Substitutions in a minibinder against a cupin type-2 domain-containing protein

The target is a cupin type-2 domain-containing protein, or possibly one domain of it: MRRVVTGHDDEGRSIVLSDGNSPHHWTSETIPGFGATVPWMTTAGPIDHSSDVDAASAETTIPSFPATGETIMRIVDFPPDAVYPAEAENVIFDQLDGHAEKDAGQERAQSKHFWFHRTDSIDYAVVLSGEVTLILDGDESTLRAGDVVVQRATSHAWSNRTETTARMLFVLIGTEPQSAEEIARTRTALAADAVASSIA

The starting binder is an 88-residue minibinder: SKKEKERKEIEKLLKEAEKLLKELLELKASGDKSKETKKKIQRLMKEFERVFEKIYDMYEETGYYTKEQGKRFVILLKTFIMKFFGPN

Computed backbone of the complex, before any changes:
Amino acid sequence: MRRVVTGHDDEGRSIVLSDGNSPHHWTSETIPGFGATVPWMTTAGPIDHSSDVDAASAETTIPSFPATGETIMRIVDFPPDAVYPAEAENVIFDQLDGHAEKDAGQERAQSKHFWFHRTDSIDYAVVLSGEVTLILDGDESTLRAGDVVVQRATSHAWSNRTETTARMLFVLIGTEPQSAEEIARTRTALAADAVASSIA
Amino acid sequence: SKKEKERKEIEKLLKEAEKLLKELLELKASGDKSKETKKKIQRLMKEFERVFEKIYDMYEETGYYTKEQGKRFVILLKTFIMKFFGPN
Repeated sequence: MRRVVTGHDDEGRSIVLSDGNSPHHWTSETIPGFGATVPWMTTAGPIDHSSDVDAASAETTIPSFPATGETIMRIVDFPPDAVYPAEAENVIFDQLDGHAEKDAGQERAQSKHFWFHRTDSIDYAVVLSGEVTLILDGDESTLRAGDVVVQRATSHAWSNRTETTARMLFVLIGTEPQSAEEIARTRTALAADAVASSIA
Repeated sequence: SKKEKERKEIEKLLKEAEKLLKELLELKASGDKSKETKKKIQRLMKEFERVFEKIYDMYEETGYYTKEQGKRFVILLKTFIMKFFGPN
């Protein structure tokens, strides 16, 4: 995948710092057609545009999930669901001790799909090619190239029910930890406050 | 029997993969960013994938997993991907 990174010369003029294959790329040897490219990431806090350090060099350790204020730009190839082991349909993660309770994606333990999970992030996602189905607790939505999703820390999975690989762009933005149960309580409290204010 | 021999081989491979993944997770959790540790992680990840590919190939060819072995296989796969590549 071609990556162009811009920067500034010694006079502050805009230039291309690098133009080539994105160096941080992985393909699974165990799941045919699964892979990811990370063109860039940012740490939390102020971003310094004076640094020419490649934030996504081949040697960079990219976290699986963004911490609060971190960003990760990730492009993922999702193979057809048929490549996953049949036992994936029968695994219930609500019973996994400590492991499941510490992963944000395990709070909704009834698995609707192999990858059903939740993280404390806001995700901007675009389907670049192929077709995926977004699976939520209460809804599903089928998406094709050019369609966009704003994932607001919801439990979800990306299902590929087709026979060809789908490709998606993600920009993952880490947010403060907030459980789904806490979100629900806060929504209820805000609704109650709005009613009380309108009566006064 | 052929079934029993395959299940014993899968058990051996699952135990090896579980040991490799445990070591990988400990190294990741250590926070050690040294060049030596990064190289060790890369080697162990390649070894894990090679072992796991053998289990996957046997699964595809025969399907001679016990139900428990199938669950362990799925847990290993999901854990490895989630911890090193992210689920998105």

Every binding outcome here, like every structure, comes from a computed prediction rather than a measurement.

Problem: F84, in the binder's third helix, hydrogen bonds through its backbone to target S64. Is F84Y predicted to be affinity-enhancing, affinity-reducing or affinity-neutral?

Solution: Affinity-reducing, by prediction. The variant cannot be placed reliably on the target, so its contacts offer no explanation for the cost of one added hydroxyl. The parent sequence, meaning the best design so far, remains the starting one.

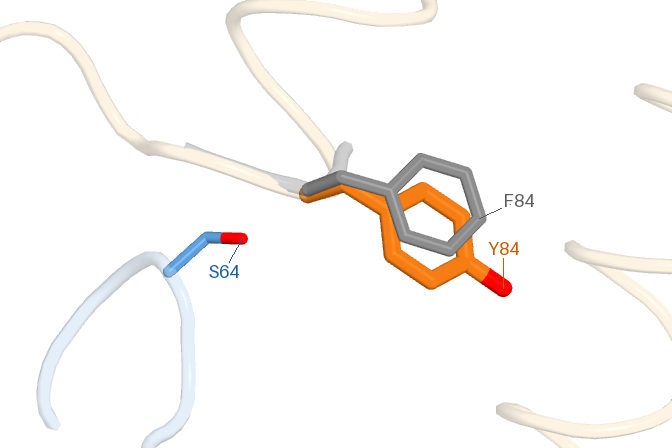
F84Y beside target S64, with the old side chain in gray, the new one in orange and the target's residues in blue. Only one of the repeated predictions is pictured each time, with dashes for its possible hydrogen bonds; the text follows the consensus of the predictions, so the two can differ.

Problem: F52, in the binder's second helix, rests against target T30. If you try F52N, what outcome for binding do you anticipate?

Solution: A large predicted improvement, and F52N enters the parent sequence. Asparagine still meets T30. Binder Y56 now lies against target T30 and P32, and binder K71 reaches target E87, although binder L77 leaves target I31. A smaller, polar side chain probably suits the threonine and lets the helix settle against this target loop.

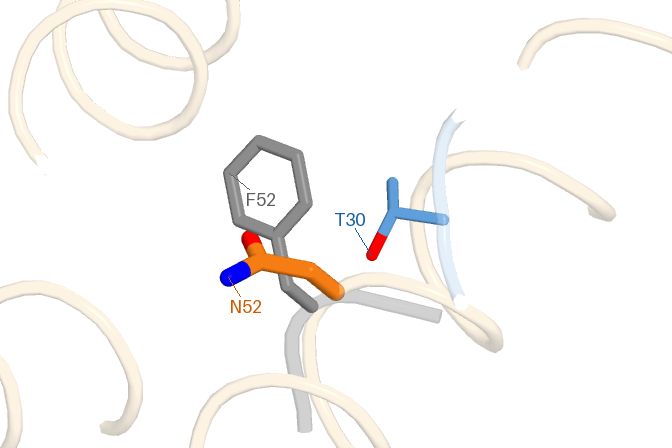
F52N beside target T30.

Problem: Binder F85, in the third helix, lies against target W26 and makes a backbone hydrogen bond to target R74. Does F85P leave predicted binding better or worse than in the parent sequence?

Solution: Far worse, and no dependable bound arrangement emerges. Proline removes the aromatic ring, lacks an amide hydrogen and constrains the backbone, so it may disturb both the W26 contact and the end of the helix. F85 stays.

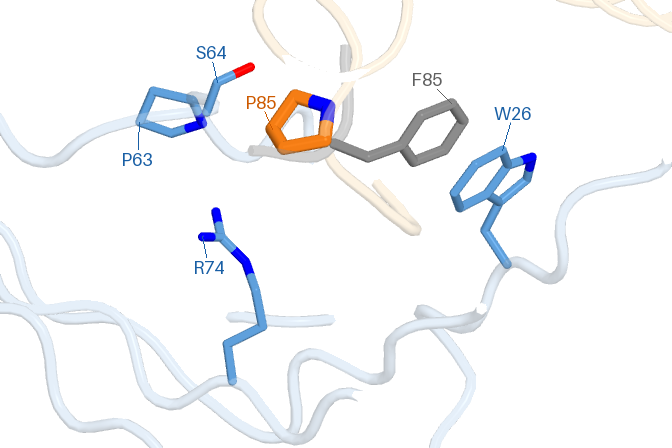
F85P laid onto the parent's pose, with target W26, P63, S64 and R74.

Problem: F85Y adds a hydroxyl to that same binder ring beside target W26. Relative to the parent sequence, is it expected to raise or lower binding?

Solution: Lower it, most likely. Tyrosine keeps the W26 and R74 contacts, and adds hydrogen bonds to W26 and, through its backbone, to target S64. Binder K78 gains a bond to the backbone of target V91, while binder K83 loses target L96. The extra bonds do not explain the decline; perhaps taking the hydroxyl out of water costs more than they return. The substitution is dropped.

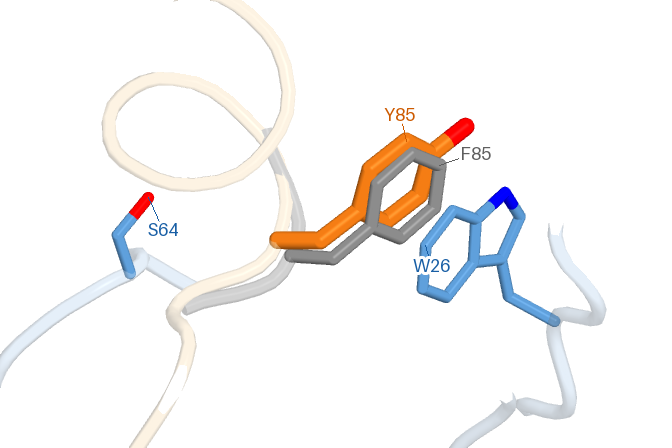
F85Y with target W26 and S64.

Problem: Binder M82, in the third helix, sits among target F93, L96 and H117, with its backbone bonded to target S64. What happens to binding in the M82H variant?

Solution: It is predicted to go down. Histidine keeps S64 and F93 and meets target F65, but gives up L96 and H117, and binder K83 also loses L96. Flexible methionine plausibly fits this largely nonpolar patch better than a rigid, polar ring does. M82 is retained.

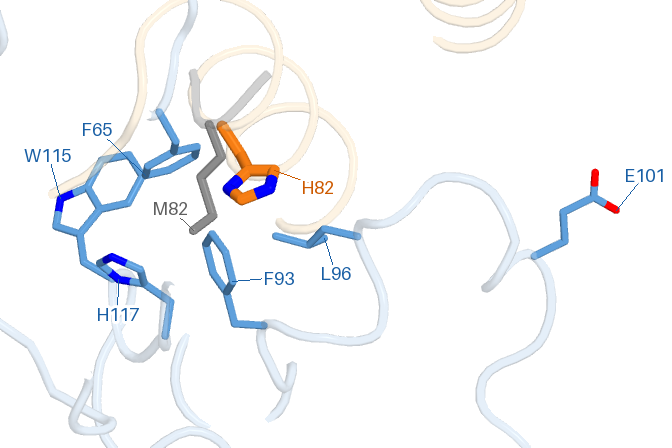
M82H among target F65, F93, L96, E101, W115 and H117.

Problem: Binder F80, in the third helix, has no lasting contact with the target. How would you categorise F80I: affinity-enhancing, affinity-reducing or affinity-neutral?

Solution: Affinity-reducing in the prediction, so F80 stays. Isoleucine makes no lasting contact either, and binder Y56 comes away from target T30. The effect may be indirect: a smaller, beta-branched residue could support the binder's helices less well.

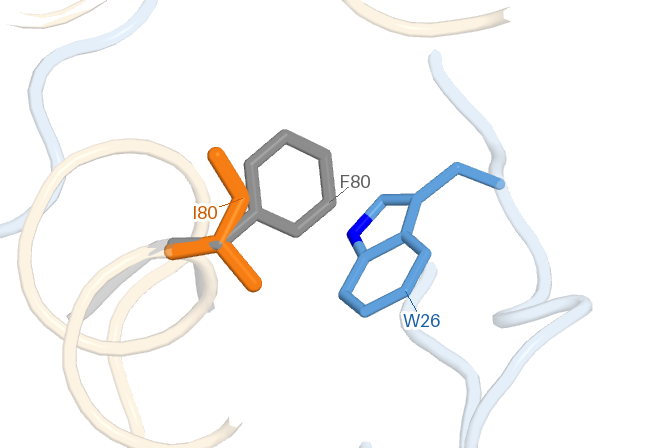
F80I with target W26.

Problem: Binder Y59, in the second helix, leans on target P85 and hydrogen bonds to target E87 and the backbone of A86. What would you anticipate for binding with Y59I?

Solution: Essentially no predicted change, and the parent sequence keeps Y59. Isoleucine holds none of those contacts, binder M82 loses target L96, and binder E49 comes near the like-charged target E29. The contacts do not explain this tolerance, which suggests that the tyrosine's hydrogen bonds bring little net benefit.

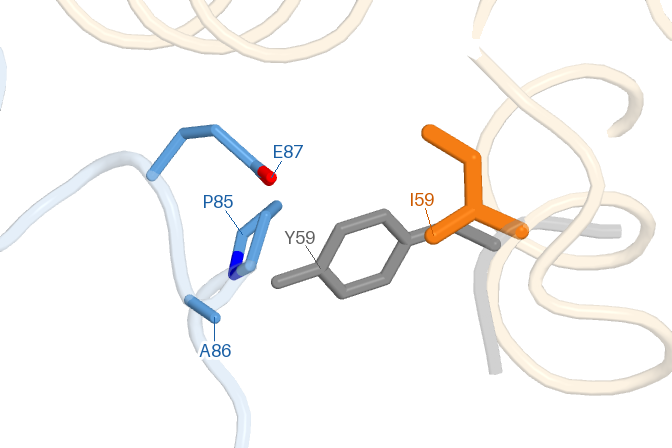
Y59I with target P85, A86 and E87.

Problem: Binder Y56, in the second helix, touches target T30 and P32 and hydrogen bonds to the backbone of target V83. Is modelled binding better or worse with Y56D than with the parent sequence?

Solution: Far worse, and Y56 is kept. Aspartate makes no persistent contact. Binder Y59 also loses target P85 and A86, and binder Y65 loses target E87. The long aromatic side chain appears to bridge two stretches of the target and steady its neighbours, which a short, charged one is unlikely to do.

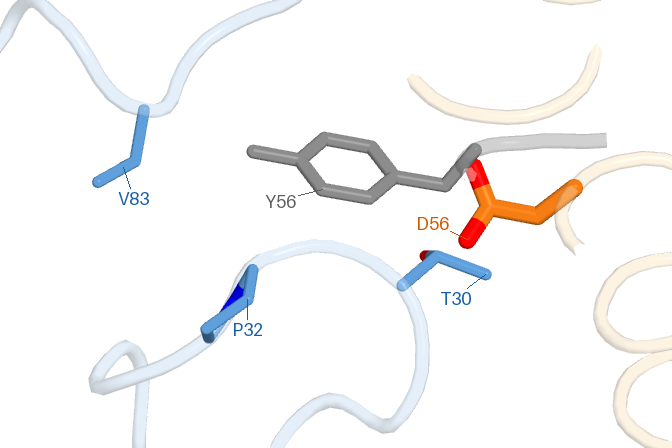
Y56D with target T30, P32 and V83.

Problem: Binder N52 sits against target T30. Would N52D be expected to raise or lower binding relative to the parent sequence?

Solution: Neither; predicted binding is about unchanged, and N52 remains. Aspartate hydrogen bonds to T30. Binder Y59 and L77 gain packing against target E87 and I31, respectively, while binder K71 and K83 lose target E87 and L96. The position seems to accept a small polar residue with or without a negative charge.

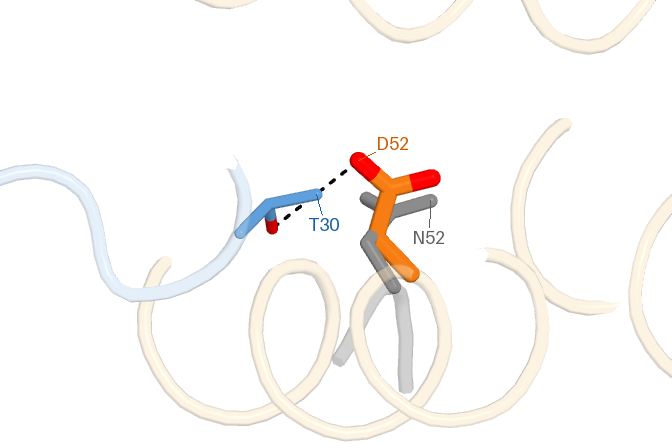
N52D beside target T30.

Problem: Binder K67, in the third helix, only grazes target E87. What happens to binding in the K67Y variant?

Solution: The prediction is that it falls, so K67 stays. Tyrosine finds no stable partner. Binder Y65 and K71 both lose their packing against E87, and binder Y59 shifts a hydrogen bond from the backbone of target A86 to that of P85. A positive charge near the glutamate may help even without close contact.

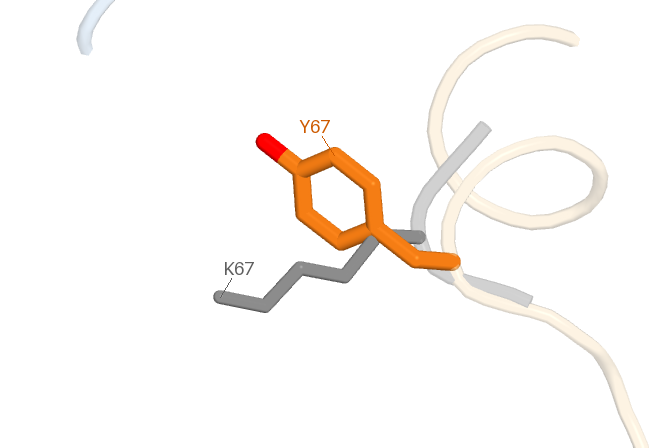
K67Y, with no target residue near enough to be drawn.

Problem: N52I puts a branched hydrocarbon where the binder's asparagine meets target T30. Is it affinity-enhancing, affinity-reducing or affinity-neutral?

Solution: Affinity-reducing, as computed, and it is not carried forward. Isoleucine still touches T30, and binder L77 trades target P85 for I31. Binder E49 loses its bond to the backbone of target E29, and binder K71 loses target E87. With phenylalanine and isoleucine both behind asparagine, and aspartate level with it, polarity probably matters here as well as size.

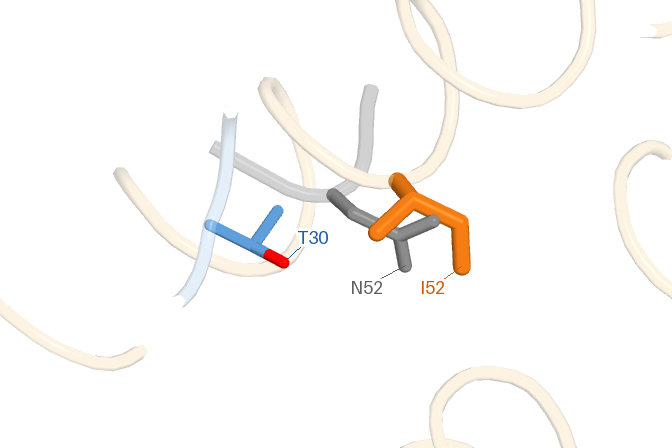
N52I beside target T30.

Problem: Binder E60, in the second helix, makes no consistent contact with the target. If you try E60F, what do you anticipate for binding?

Solution: A predicted improvement, and E60F joins F52N in the parent sequence. The ring only brushes target A82, V83, Y84 and P85. Binder Y59 gains packing against target E87, while binder E49 nears the like-charged target E29. Even light cover of this mostly nonpolar stretch may be preferable to a carboxylate beside it.

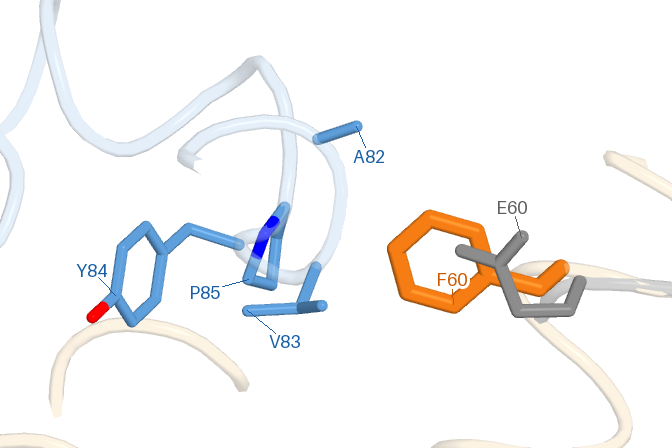
E60F with target A82, V83, Y84 and P85.

Problem: In this parent sequence, binder F84 has just a glancing contact with target S64. Does F84R make predicted binding better or worse?

Solution: Far worse, so F84 stays. Arginine merely skims target W26, I62 and S64. Binder K71 gains target N90 and binder L77 and I81 gain target I31, but binder E49 and K78 lose their bonds to the target backbone at E29 and F116. Since tyrosine also does worse here, a wholly nonpolar ring may help position this end of the third helix.

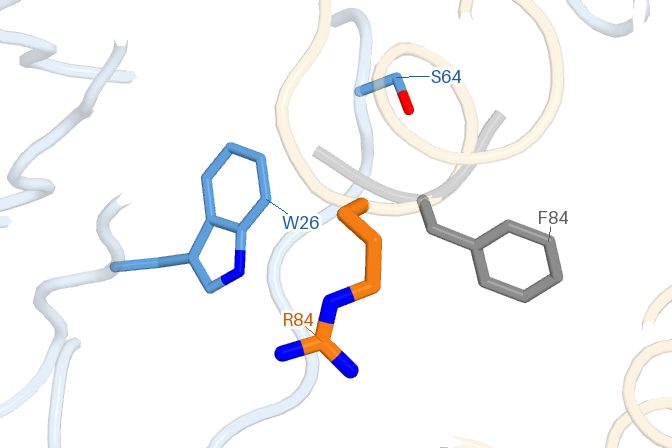
F84R with target W26 and S64.

Problem: Binder F60 lightly touches the target from A82 to P85. Compared with the parent sequence, is F60H expected to raise or lower binding?

Solution: Most likely lower it, and F60 is kept. Histidine brushes only A82 and V83. Binder Y65 gains a hydrogen bond to target E87, but binder Y59 and M82 lose packing against target E87 and W115, respectively. Histidine and glutamate both trail phenylalanine, which points to a preference for nonpolar surface.

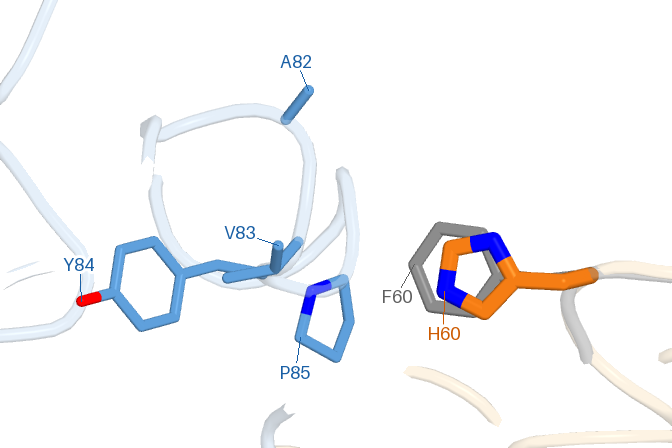
F60H with target A82, V83, Y84 and P85.

Problem: N88, in the binder's C-terminal loop, hydrogen bonds to target R74, touches target F170 and L172, and bonds through its backbone to target H156 and W158. What happens to binding in the N88F variant?

Solution: It is predicted to go up, and N88F is carried forward. Phenylalanine gives up R74 and L172 but keeps both backbone bonds and nestles among target F34, V76, F78, W115 and F170. Binder K38, E49 and Y65 gain contacts with target E59, W26 and E87, respectively, while binder K71 loses E87. The likely reason is that the ring fills an aromatic pocket that asparagine leaves partly empty.

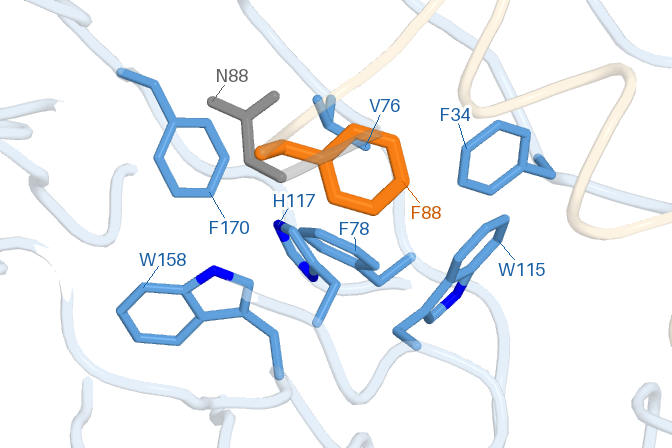
N88F among target F34, V76, F78, W115, H117, W158 and F170.

The best design carries F52N, E60F and N88F, has a confidently modelled interface, and ranks far above the start in predicted binding: SKKEKERKEIEKLLKEAEKLLKELLELKASGDKSKETKKKIQRLMKEFERVNEKIYDMYFETGYYTKEQGKRFVILLKTFIMKFFGPF

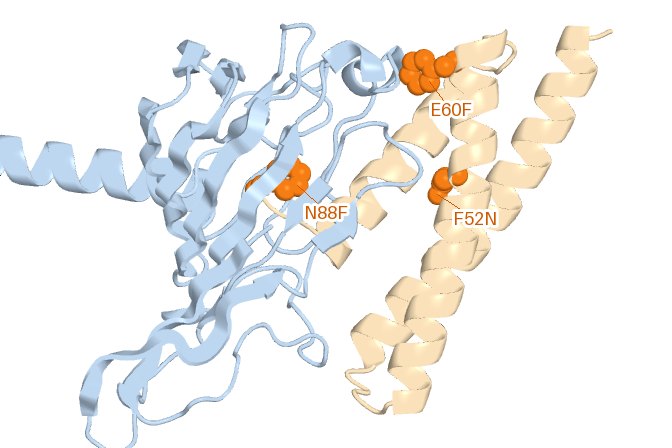
The whole final complex, with the target in pale blue, the binder in pale orange and the side chains that differ from the start as orange spheres.

The predictions favor a binder whose tail places a phenylalanine at position 88 in the target's aromatic pocket, with the tail's backbone bonded to target R74, H156 and W158. Along the third helix they prefer methionine to histidine at 82, and phenylalanine at 80, 84 and 85, even where direct contact is sparse. Binder V74, L77, K78 and I81 add packing around target F114 and W115, and K78 forms a salt bridge with target E101, though no variant tests these positions.

On the binder's second helix, the predictions favor a small polar residue at 52 beside target T30, tyrosine at 56 spanning target T30, P32 and V83, and a nonpolar ring at 60 near target V83. Position 59 tolerates isoleucine. They weigh against phenylalanine or isoleucine at 52, glutamate or histidine at 60, isoleucine at 80 and tyrosine at 67, 84 or 85, and heavily against aspartate at 56, arginine at 84 and proline at 85.